Client: How does a small protein grip a site that mixes greasy helix side chains, charges and a strand's hydrogen-bonding backbone? My target is an archaeal LEA type 2 family protein: MITGFSILNVEGKIDSSDALARQRFPRLNINIDKVSTAGAKLDVEYTFEADYHDGETKDSKRIGHIKLNGVVEVTESKDETTKVLEKWNKDHVLPINLAEEIINGLNFRCSATGTLVAYSLGLIPPLVISTTKIQEGPQNK

My starting minibinder is: SMELAIRPLEEGKFLVILQSKGKLQNGEVDENKGKATLNVAPDVSLEDVIAKVRSFIEEYEDEEKYAEHAKAAKILLKALQ

Co-folded model of the target and the binder:
């Protein structure tokens, strides 16, 4: 269960101002930099990035990026904390339920800060935005 | 190592979680639209991701209780290619 969340570093950079009009929705990435324990708590150090290009190929021009670093505090039982650390040290992956919690928590928290940075730089907010037509009237399944 | 999970999100939609060497990536499959997305980090091999998705399909497509997960993975595979 996530019991704490912090952003410790915020970076935003424009590499090409003349390509801003052609920017695409950013590629969003989460990296788990380090996992450590103190009793029933895990400190999960992370990097969240939004990377902007003017196309979808590797040859596309880089426009800019947003980078956030921080820590997620997770509270679990001591037995569960031990299992998480063992799996992380062996495989550099997290148990799937914890990974899902962290993705959801970081996407929520980092998207908010990322949006402020993106707005300041003229970048597309780093949110997944589904475009659907609003249906009116009663829902029927 | 690389770990792939596909989990029910809501009717006709699945959450995709991909982990590789500390990279934590997510996506979605929408069976009703026949579409999928997956954020793949730049330093993660797309060919390795494709191979992992194929392995997931092979593991689960003949298991009755996971047949829908394998079907979702087939939609994801098509979107990655």
């Amino acid at each position: 269960m996530i019991t704490g969340f912090s952003i410790l570093n915020v970076e935003g950079k424009i590499d090409s101002s003349d390509a801003l009009a052609r920017q695409r929705f950013p590629r969003l990435n989460i990296n788990i930099d380090k996992v450590s324990t103190a009793g029933a708590k895990l400190d999960v150090e992370y990097t969240f990035e939004a990377d902007y290009h003017d196309g979808e190929t590797k040859d596309s021009k880089r426009i800019g990026h947003i980078k956030l670093n921080g820590v997620v505090e997770v509270t679990e039982s001591k037995d569960e904390t031990t299992k998480v650390l063992e799996k992380w040290n062996k495989d550099h992956v997290l148990p799937i339920n914890l990974a899902e919690e962290i993705i959801n928590g970081l996407n929520f928290r980092c998207s908010a800060t990322g949006t402020l940075v993106a707005y300041s730089l003229g970048l597309i907010p780093p949110l997944v935005i589904s475009t659907t037509k609003i249906q009116e009237g009663p829902q029927n399944k | 190592s690389m770990e792939l999970a596909i989990r029910p999100l809501e009717e006709g939609k699945f959450l995709v979680i991909l982990q590789s060497k500390g990279k934590l990536q997510n996506g979605e499959v929408d069976e009703n639209k026949g579409k999928a997305t997956l954020n793949v980090a730049p330093d993660v091999s797309l060919e390795d991701v494709i191979a992992k998705v194929r392995s997931f399909i092979e593991e689960y497509e003949d298991e009755e209780k996971y047949a829908e997960h394998a079907k979702a993975a087939k939609i994801l595979l098509k979107a990655l290619q």

Consultant: It must cover the hydrophobic surface while giving buried polar groups partners. Every structure and binding effect here is a computer prediction, not a measurement. Replaced residues are the binder's, their partners are the target's, and the incumbent is the best design so far.

Client: How does Gln19Ile/Ala41Leu affect recognition? Gln19 lies against Val93 and Leu94, hydrogen-bonding to the latter's backbone; Ala41 grazes Asn29.

Consultant: Predicted recognition suffers, and no reliable pose emerges. Isoleucine cannot make that side-chain hydrogen bond, which may contribute.

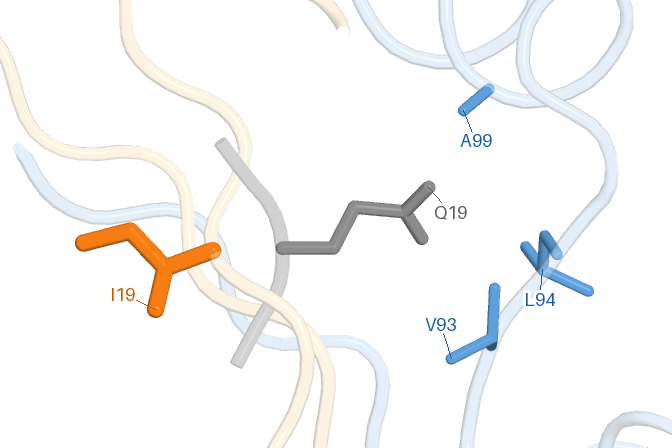
Gln19Ile near target Val93, Leu94 and Ala99, with old side chains gray, new ones orange and target residues blue. The close-ups each come from a single predicted structure, whose polar contacts are dashed; the text follows the consensus of the predictions, so the two can differ.

Client: Is Arg7Phe/Leu15Ser an upgrade? On the target helix, Arg7 touches Ile96, hydrogen-bonds to Asn97 and forms a salt bridge with Glu100, which Leu15 also touches.

Consultant: No, a predicted downgrade. The binder docks differently, and neither new residue holds a contact. Losing the charge pair and leucine's bulk probably loosens that grip.

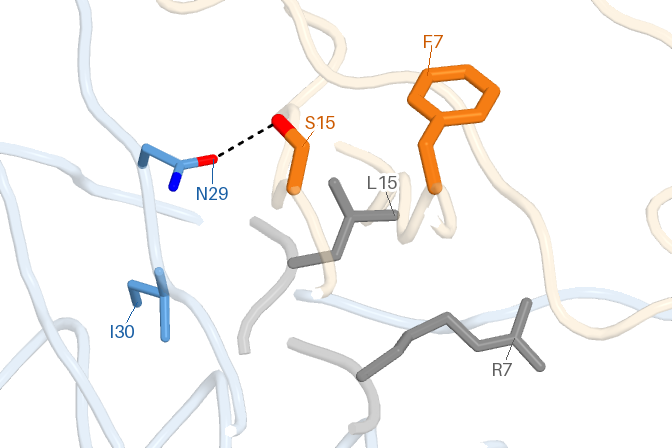
Arg7Phe/Leu15Ser near target Asn29 and Ile30, with the old binder overlaid on the new pose.

Client: If the incumbent acquires Arg7Tyr/Lys21Gly/Gly22Ala, which way does binding move? Besides Arg7's helix contacts, loop residue Lys21 brushes Asn31 and His92, and Gly22 makes backbone hydrogen bonds with Ile32 and His92.

Consultant: Sharply downward in the prediction, with no trustworthy pose. The salt bridge cannot form, and moving the glycine may reshape the loop.

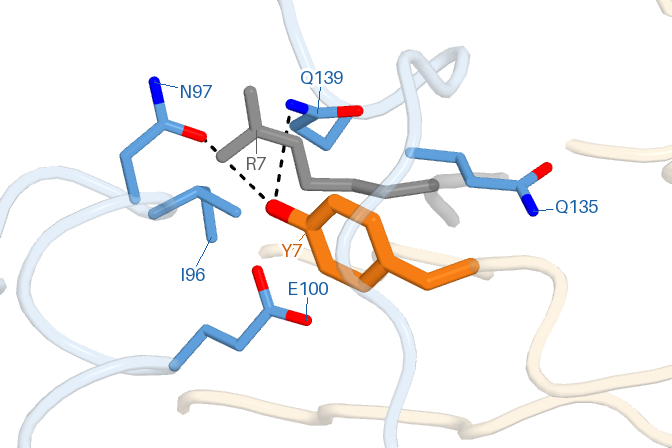
Arg7Tyr near target Ile96, Asn97 and Glu100.

Client: Does Ile17Leu/Gln19Glu/Leu24Ser improve or worsen binding? Alongside Gln19, Ile17 covers Ile96, Glu100 and Ile103. Leu24, backbone-paired with Ile30, nestles among Ile30, Ile32, Ala99, Ile102 and Ile103.

Consultant: It greatly worsens predicted binding, leaving the placement uncertain. Serine presumably underfills that hydrophobic pocket, and charged glutamate lacks glutamine's hydrogen-bond donor.

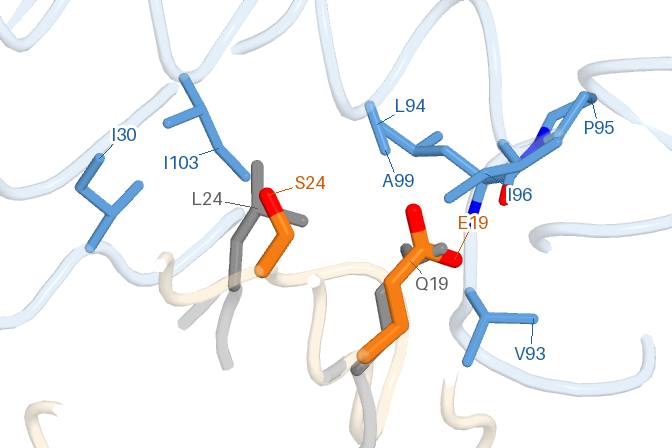
Leu24Ser and Gln19Glu overlaid on the earlier pose, near target Ile30, Leu94 and Ile103.

Client: Up, down or flat for Leu15Tyr/Lys23Tyr/Ala41Gly? Leu15 meets Glu100, Lys23 rests on and hydrogen-bonds to Asn31, and Ala41 skims Asn29.

Consultant: Far down, as modelled, without a dependable pose. Rigid rings may fit poorly where flexible chains sit, but no single replacement can be blamed.

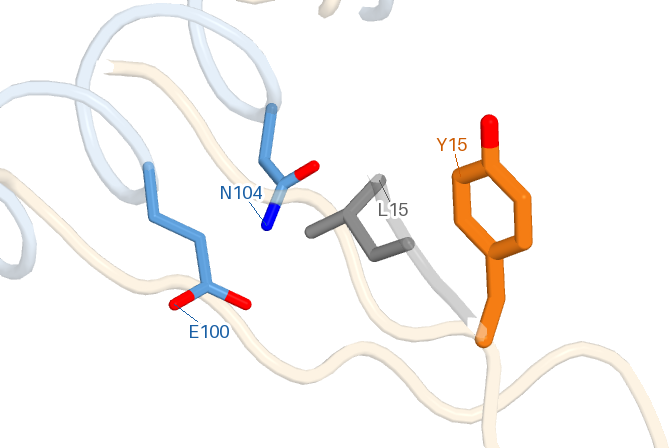
Leu15Tyr overlaid on the earlier pose, near target Glu100 and Asn104.

Client: Should I prioritize Gln19Ile/Lys21Leu/Pro42Ala? Gln19 bonds to Leu94's backbone, Lys21 brushes Asn31 and His92, and Pro42 grazes Asn29.

Consultant: No, expected binding falls. In a changed pose, Ile19 and Leu21 find no lasting partner and Ala42 only brushes Phe25. Both Gln19Ile candidates lose, suggesting the amide matters, though neither isolates it.

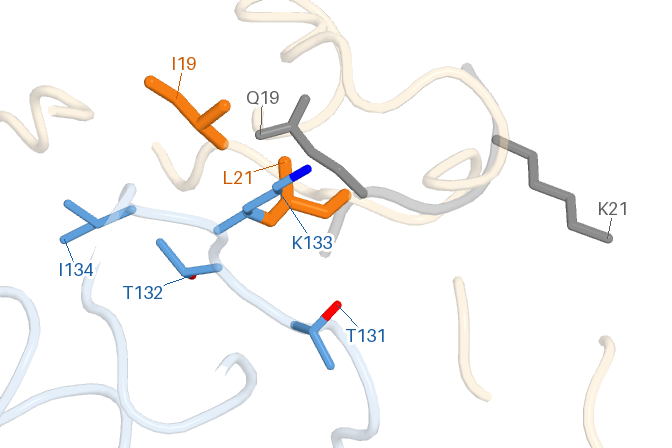
Gln19Ile and Lys21Leu near target Thr131 through Ile134, with the old binder overlaid on the new pose.

Client: What does Arg7Met/Leu24Ala/Asn26Ser do to recognition? Arg7 pairs with Glu100, Leu24 occupies the pocket, and Asn26 leans on Ile103.

Consultant: Recognition is predicted to suffer, and the docking is unresolved. Methionine has no charge and the other two shrink, probably leaving hydrophobic target surface uncovered.

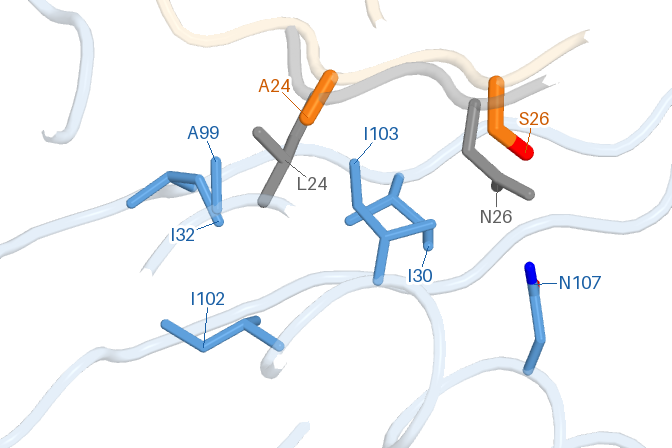
Leu24Ala and Asn26Ser near target Ile30, Ile32, Ile102 and Ile103.

Client: Is Arg7Trp/Leu15Ala/Lys23Leu an upgrade? Arg7 and Leu15 both meet Glu100, while Lys23 bonds to Asn31.

Consultant: No, the model makes it a downgrade. The binder shifts, with Trp7 against Arg27 and neither Ala15 nor Leu23 steadily engaged. A large ring apparently cannot compensate for the lost polar pairings.

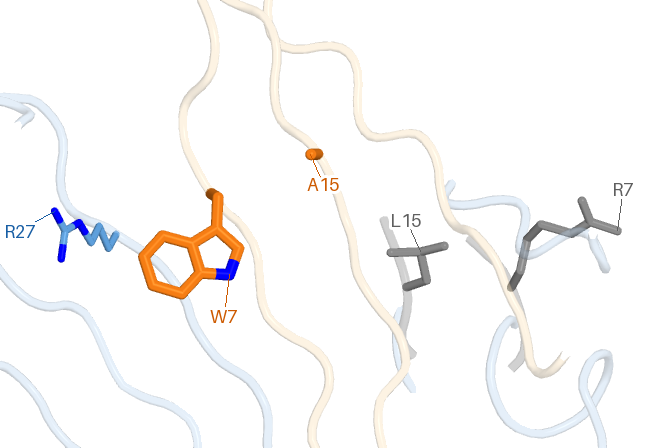
Arg7Trp and Leu15Ala near target Arg27, with the old binder overlaid on the new pose.

Client: Suppose the incumbent gains Ile17Phe/Gln19Tyr/Leu24Phe. Those positions cover the helix, the Val93–Leu94 loop and the pocket. Where does binding go?

Consultant: Steeply downward, by prediction, with no convincing pose. Three neighboring aromatics may overcrowd a surface that slimmer side chains already fill.

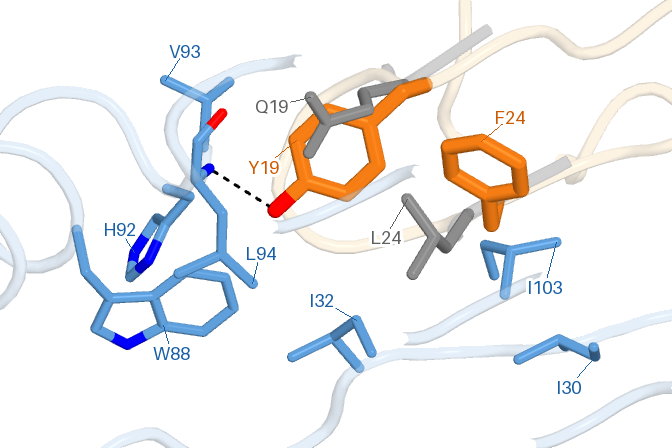
Leu24Phe and Gln19Tyr near target Ile30, Ile32, Trp88 and Leu94.

Client: Does Leu15Ala/Ala41Phe help or hurt? Leu15 rests on Glu100, and Ala41 just reaches Asn29.

Consultant: It hurts computed binding badly, and no pose is secure. Alanine may be too short for the helix, or phenylalanine too bulky beside the strand.

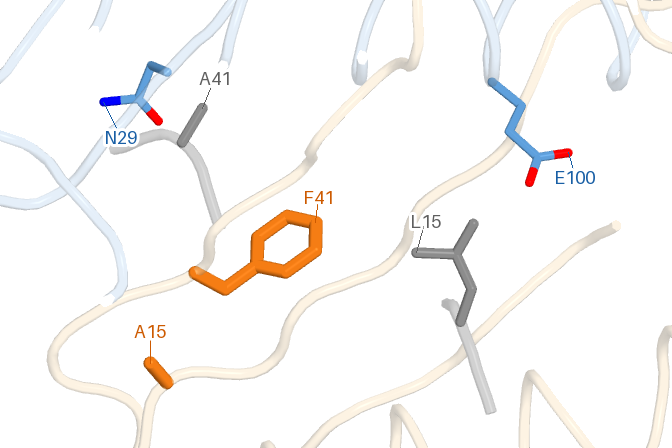
Leu15Ala/Ala41Phe overlaid on the earlier pose, near target Asn29 and Glu100.

Client: Up, down or flat for Leu15Met/Glu31Leu? Leu15 touches Glu100; the binder's Glu31, in a loop, has no regular partner.

Consultant: Up, in the prediction, so this becomes the incumbent. Met15 reaches Ile103, plausibly because a long, flexible chain extends the hydrophobic cover. Leu31 makes no steady contact, but could contribute indirectly.

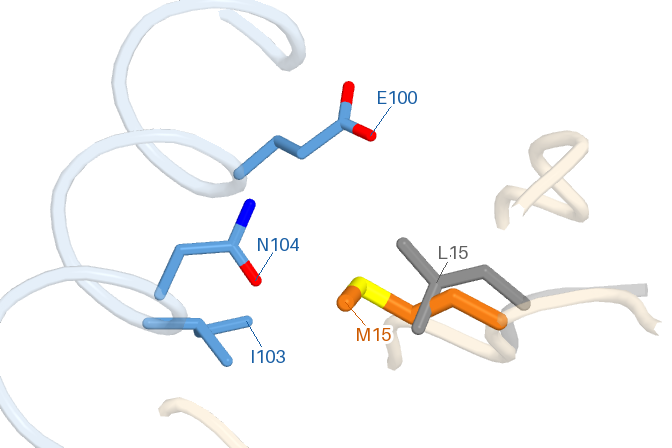
Leu15Met near target Glu100, Ile103 and Asn104.

Client: Should I prioritize Ser20Asp/Lys21Asn/Lys33Thr? Ser20 grazes Val93, Lys21 brushes Asn31 and His92, and Lys33 has no stable contact.

Consultant: Yes, expected binding rises, and all three carry forward. Asn21 settles against His92, while Asp20 and Thr33 hold no contact. Aspartate and asparagine often suit turns, so they may steady the loop bearing Gly22.

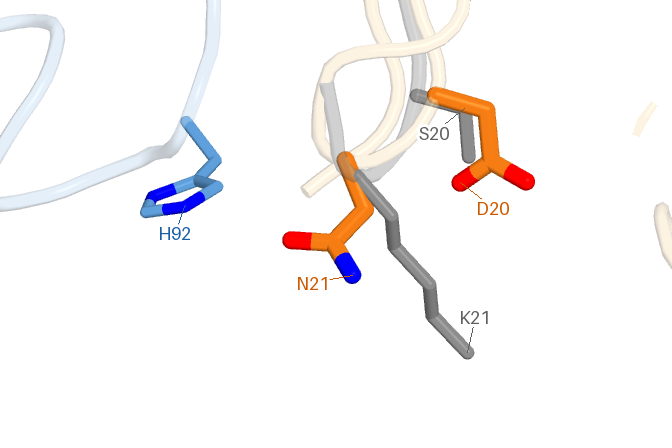
Lys21Asn and Ser20Asp near target His92.

Client: How does Gln25Met/Tyr66Trp/Ala73Gly affect recognition? Loop residue Tyr66 lies on Pro138; the other two have no consistent partners.

Consultant: Predicted recognition improves, making this the incumbent. Trp66 stays on Pro138, Met25 skims Ile103, and Gly73 remains unengaged. Leu24 regains a contact with Ala99 that had lapsed, while Asn21 eases off His92. Tryptophan's broader ring may cover proline better, though credit cannot be divided.

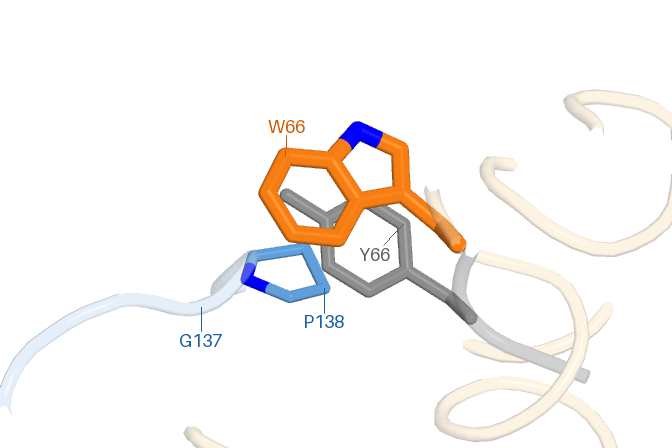
Tyr66Trp near target Gly137 and Pro138.

Client: Is Leu9Lys/Asn21Lys an upgrade? Leu9 grazes Thr132, and Asn21 now only brushes Asn31 and His92.

Consultant: No, a predicted sideways move, so the incumbent stays. Lys9 hydrogen-bonds to Ser130, and Lys21 keeps the same faint contacts. Asn21 alone therefore seems unlikely to explain the earlier gain.

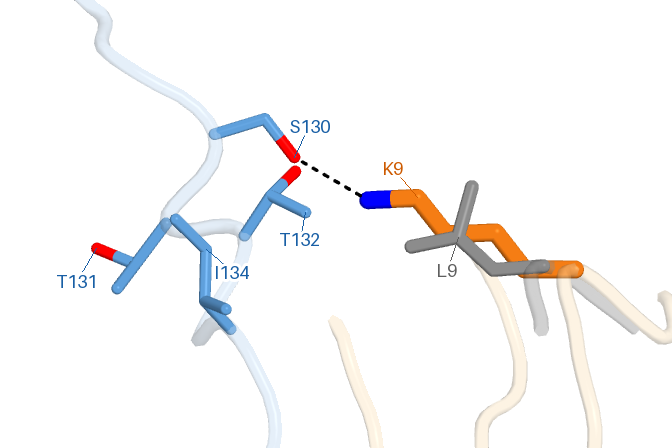
Leu9Lys near target Ser130, Thr131 and Thr132.

Client: And if the incumbent acquires Leu9Lys/Thr37Glu? Leu9 skims Thr132, and Thr37 has no steady partner.

Consultant: Modelled binding stays flat. Lys9 bonds to Ser130 and Thr131's backbone and rests on Thr132; Glu37 engages nothing, and Leu24 loses Ala99. Peripheral hydrogen bonds may merely replace bonds to water.

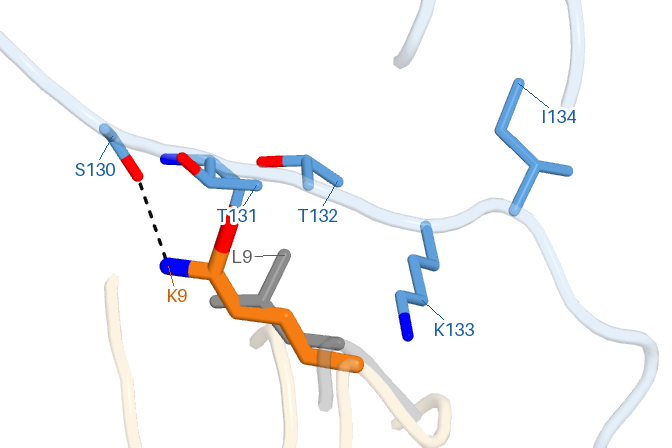
Leu9Lys near target Ser130 through Ile134.

Client: Does Ala5Ser/Pro8Lys improve or worsen binding? In the first strand, Ala5 sits against Ile96, while Pro8 has no lasting contact.

Consultant: Neither; it looks neutral in the model. Ser5 keeps Ile96, probably because it is also small, and Lys8 finds no partner. Met15 loses Ile103 and Leu24 loses Ala99, without evident cost.

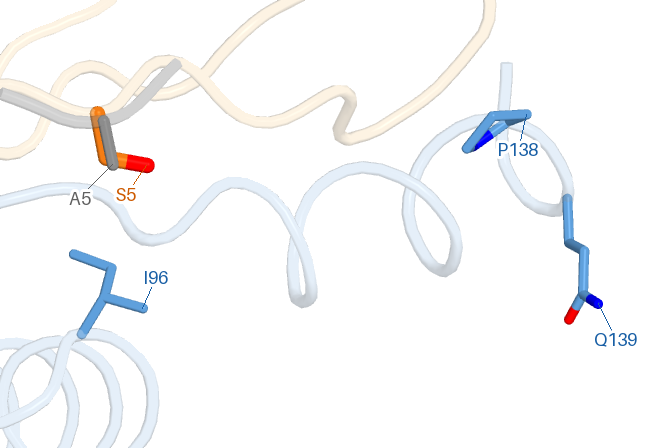
Ala5Ser near target Ile96, Pro138 and Gln139.

Client: Up, down or flat for Gln19Leu/Gly22Asn/Ala41His? Gln19 bonds to Leu94's backbone, Gly22 pairs with Ile32 and His92, and Ala41 grazes Asn29.

Consultant: Down, as predicted, despite added contacts. Leu19 meets Val93, Ile96 and Ala99. Asn22 keeps the backbone pairing, adds a bond to Ile32 and touches Trp88; His41 meets Asn29 and bonds to Ile30's backbone. However, the Leu94 bond disappears, and the binder's Ser1 and Glu3 lose Asp91 and Val93, respectively. Those losses may outweigh the gains.

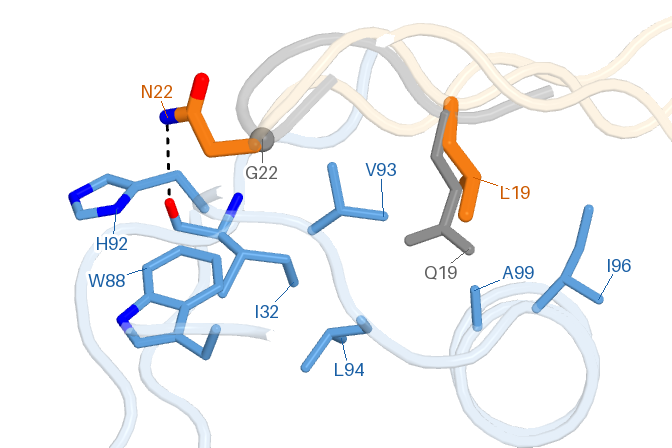
Gly22Asn and Gln19Leu near target Ile32, Trp88, His92 and Leu94.

Client: Should I prioritize Leu9Ile/Ile17Asn/Asn21Tyr? Ile17 spans Ile96, Glu100 and Ile103, while Leu9 brushes Thr132 and Asn21 brushes Asn31 and His92.

Consultant: No, expected binding falls steeply. Ile9 grazes Lys133 and Gln135, and Tyr21 rests on His92. Asn17 loses Ile103, as does Met15; Leu24 loses Ala99, and the binder's Asn39 drops its bond to Leu28's backbone. A polar amide amid hydrophobic packing is the likeliest cause.

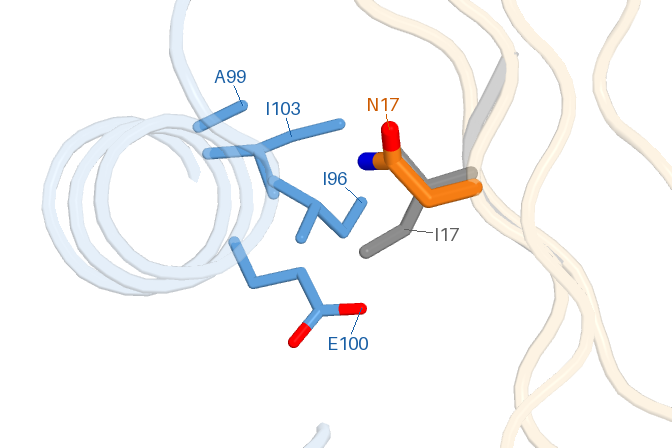
Ile17Asn near target Ile96, Ala99, Glu100 and Ile103.

Client: How does Ala5Ser/Asn26Leu/Ser55Glu affect recognition? Ala5 touches Ile96, Asn26 touches Ile103, and helical Ser55 has no steady partner.

Consultant: Predicted recognition suffers. Ser5 and Leu26 retain those contacts and Glu55 makes none, but Met15 loses Ile103 and Leu24 loses Ala99 and Ile102. Ala5Ser appears tolerated with Pro8Lys, so Leu26 may be displacing its neighbors, although Glu55 cannot be excluded.

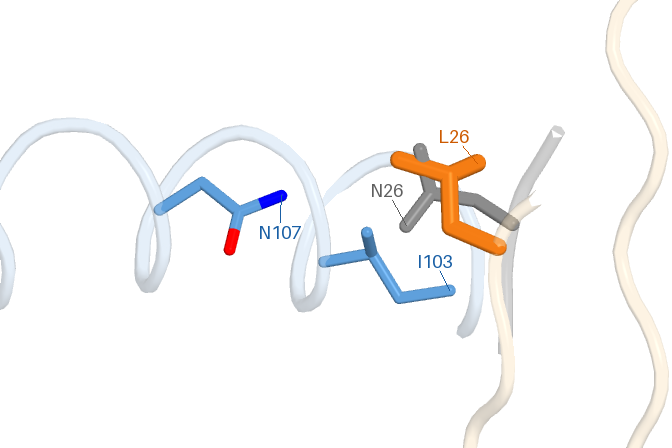
Asn26Leu near target Ile103 and Asn107.

Client: Which design is best overall?

Consultant: The incumbent carrying Leu15Met/Ser20Asp/Lys21Asn/Gln25Met/Glu31Leu/Lys33Thr/Tyr66Trp/Ala73Gly. Its interface is confidently modelled, and its predicted binding is far better than the starting design's. Its sequence is: SMELAIRPLEEGKFMVILQDNGKLMNGEVDLNTGKATLNVAPDVSLEDVIAKVRSFIEEYEDEEKWAEHAKAGKILLKALQ

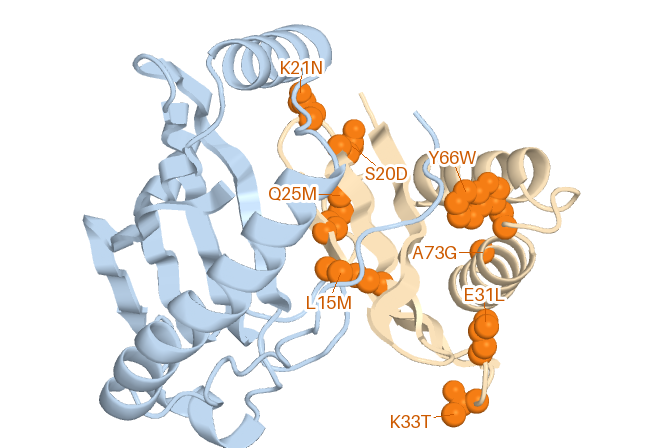
The final complex, with the target pale blue, the binder pale orange and side chains differing from the start as orange spheres.

Client: So what does this target want?

Consultant: The predictions favor medium-sized hydrophobic side chains at the center: binder Leu24 in the pocket between target strand and helix, and Ile17 and Met15 over target Ile103. Around them, they favor Arg7 pairing with Glu100, Gln19 bonding to Leu94's backbone, and backbone pairing through Gly22 and Leu24. At the edges, the best design has Glu3 opposite Lys87, a small residue at position 5, Asn26 on Ile103 and Trp66 on Pro138.

They disfavor shrinking the central side chains, making them polar or aromatic, and trading Arg7 or Gln19 for hydrophobic bulk, while extra hydrogen bonds from position 9 bring no evident gain. Because replacements always come in groups, each preference remains an inference.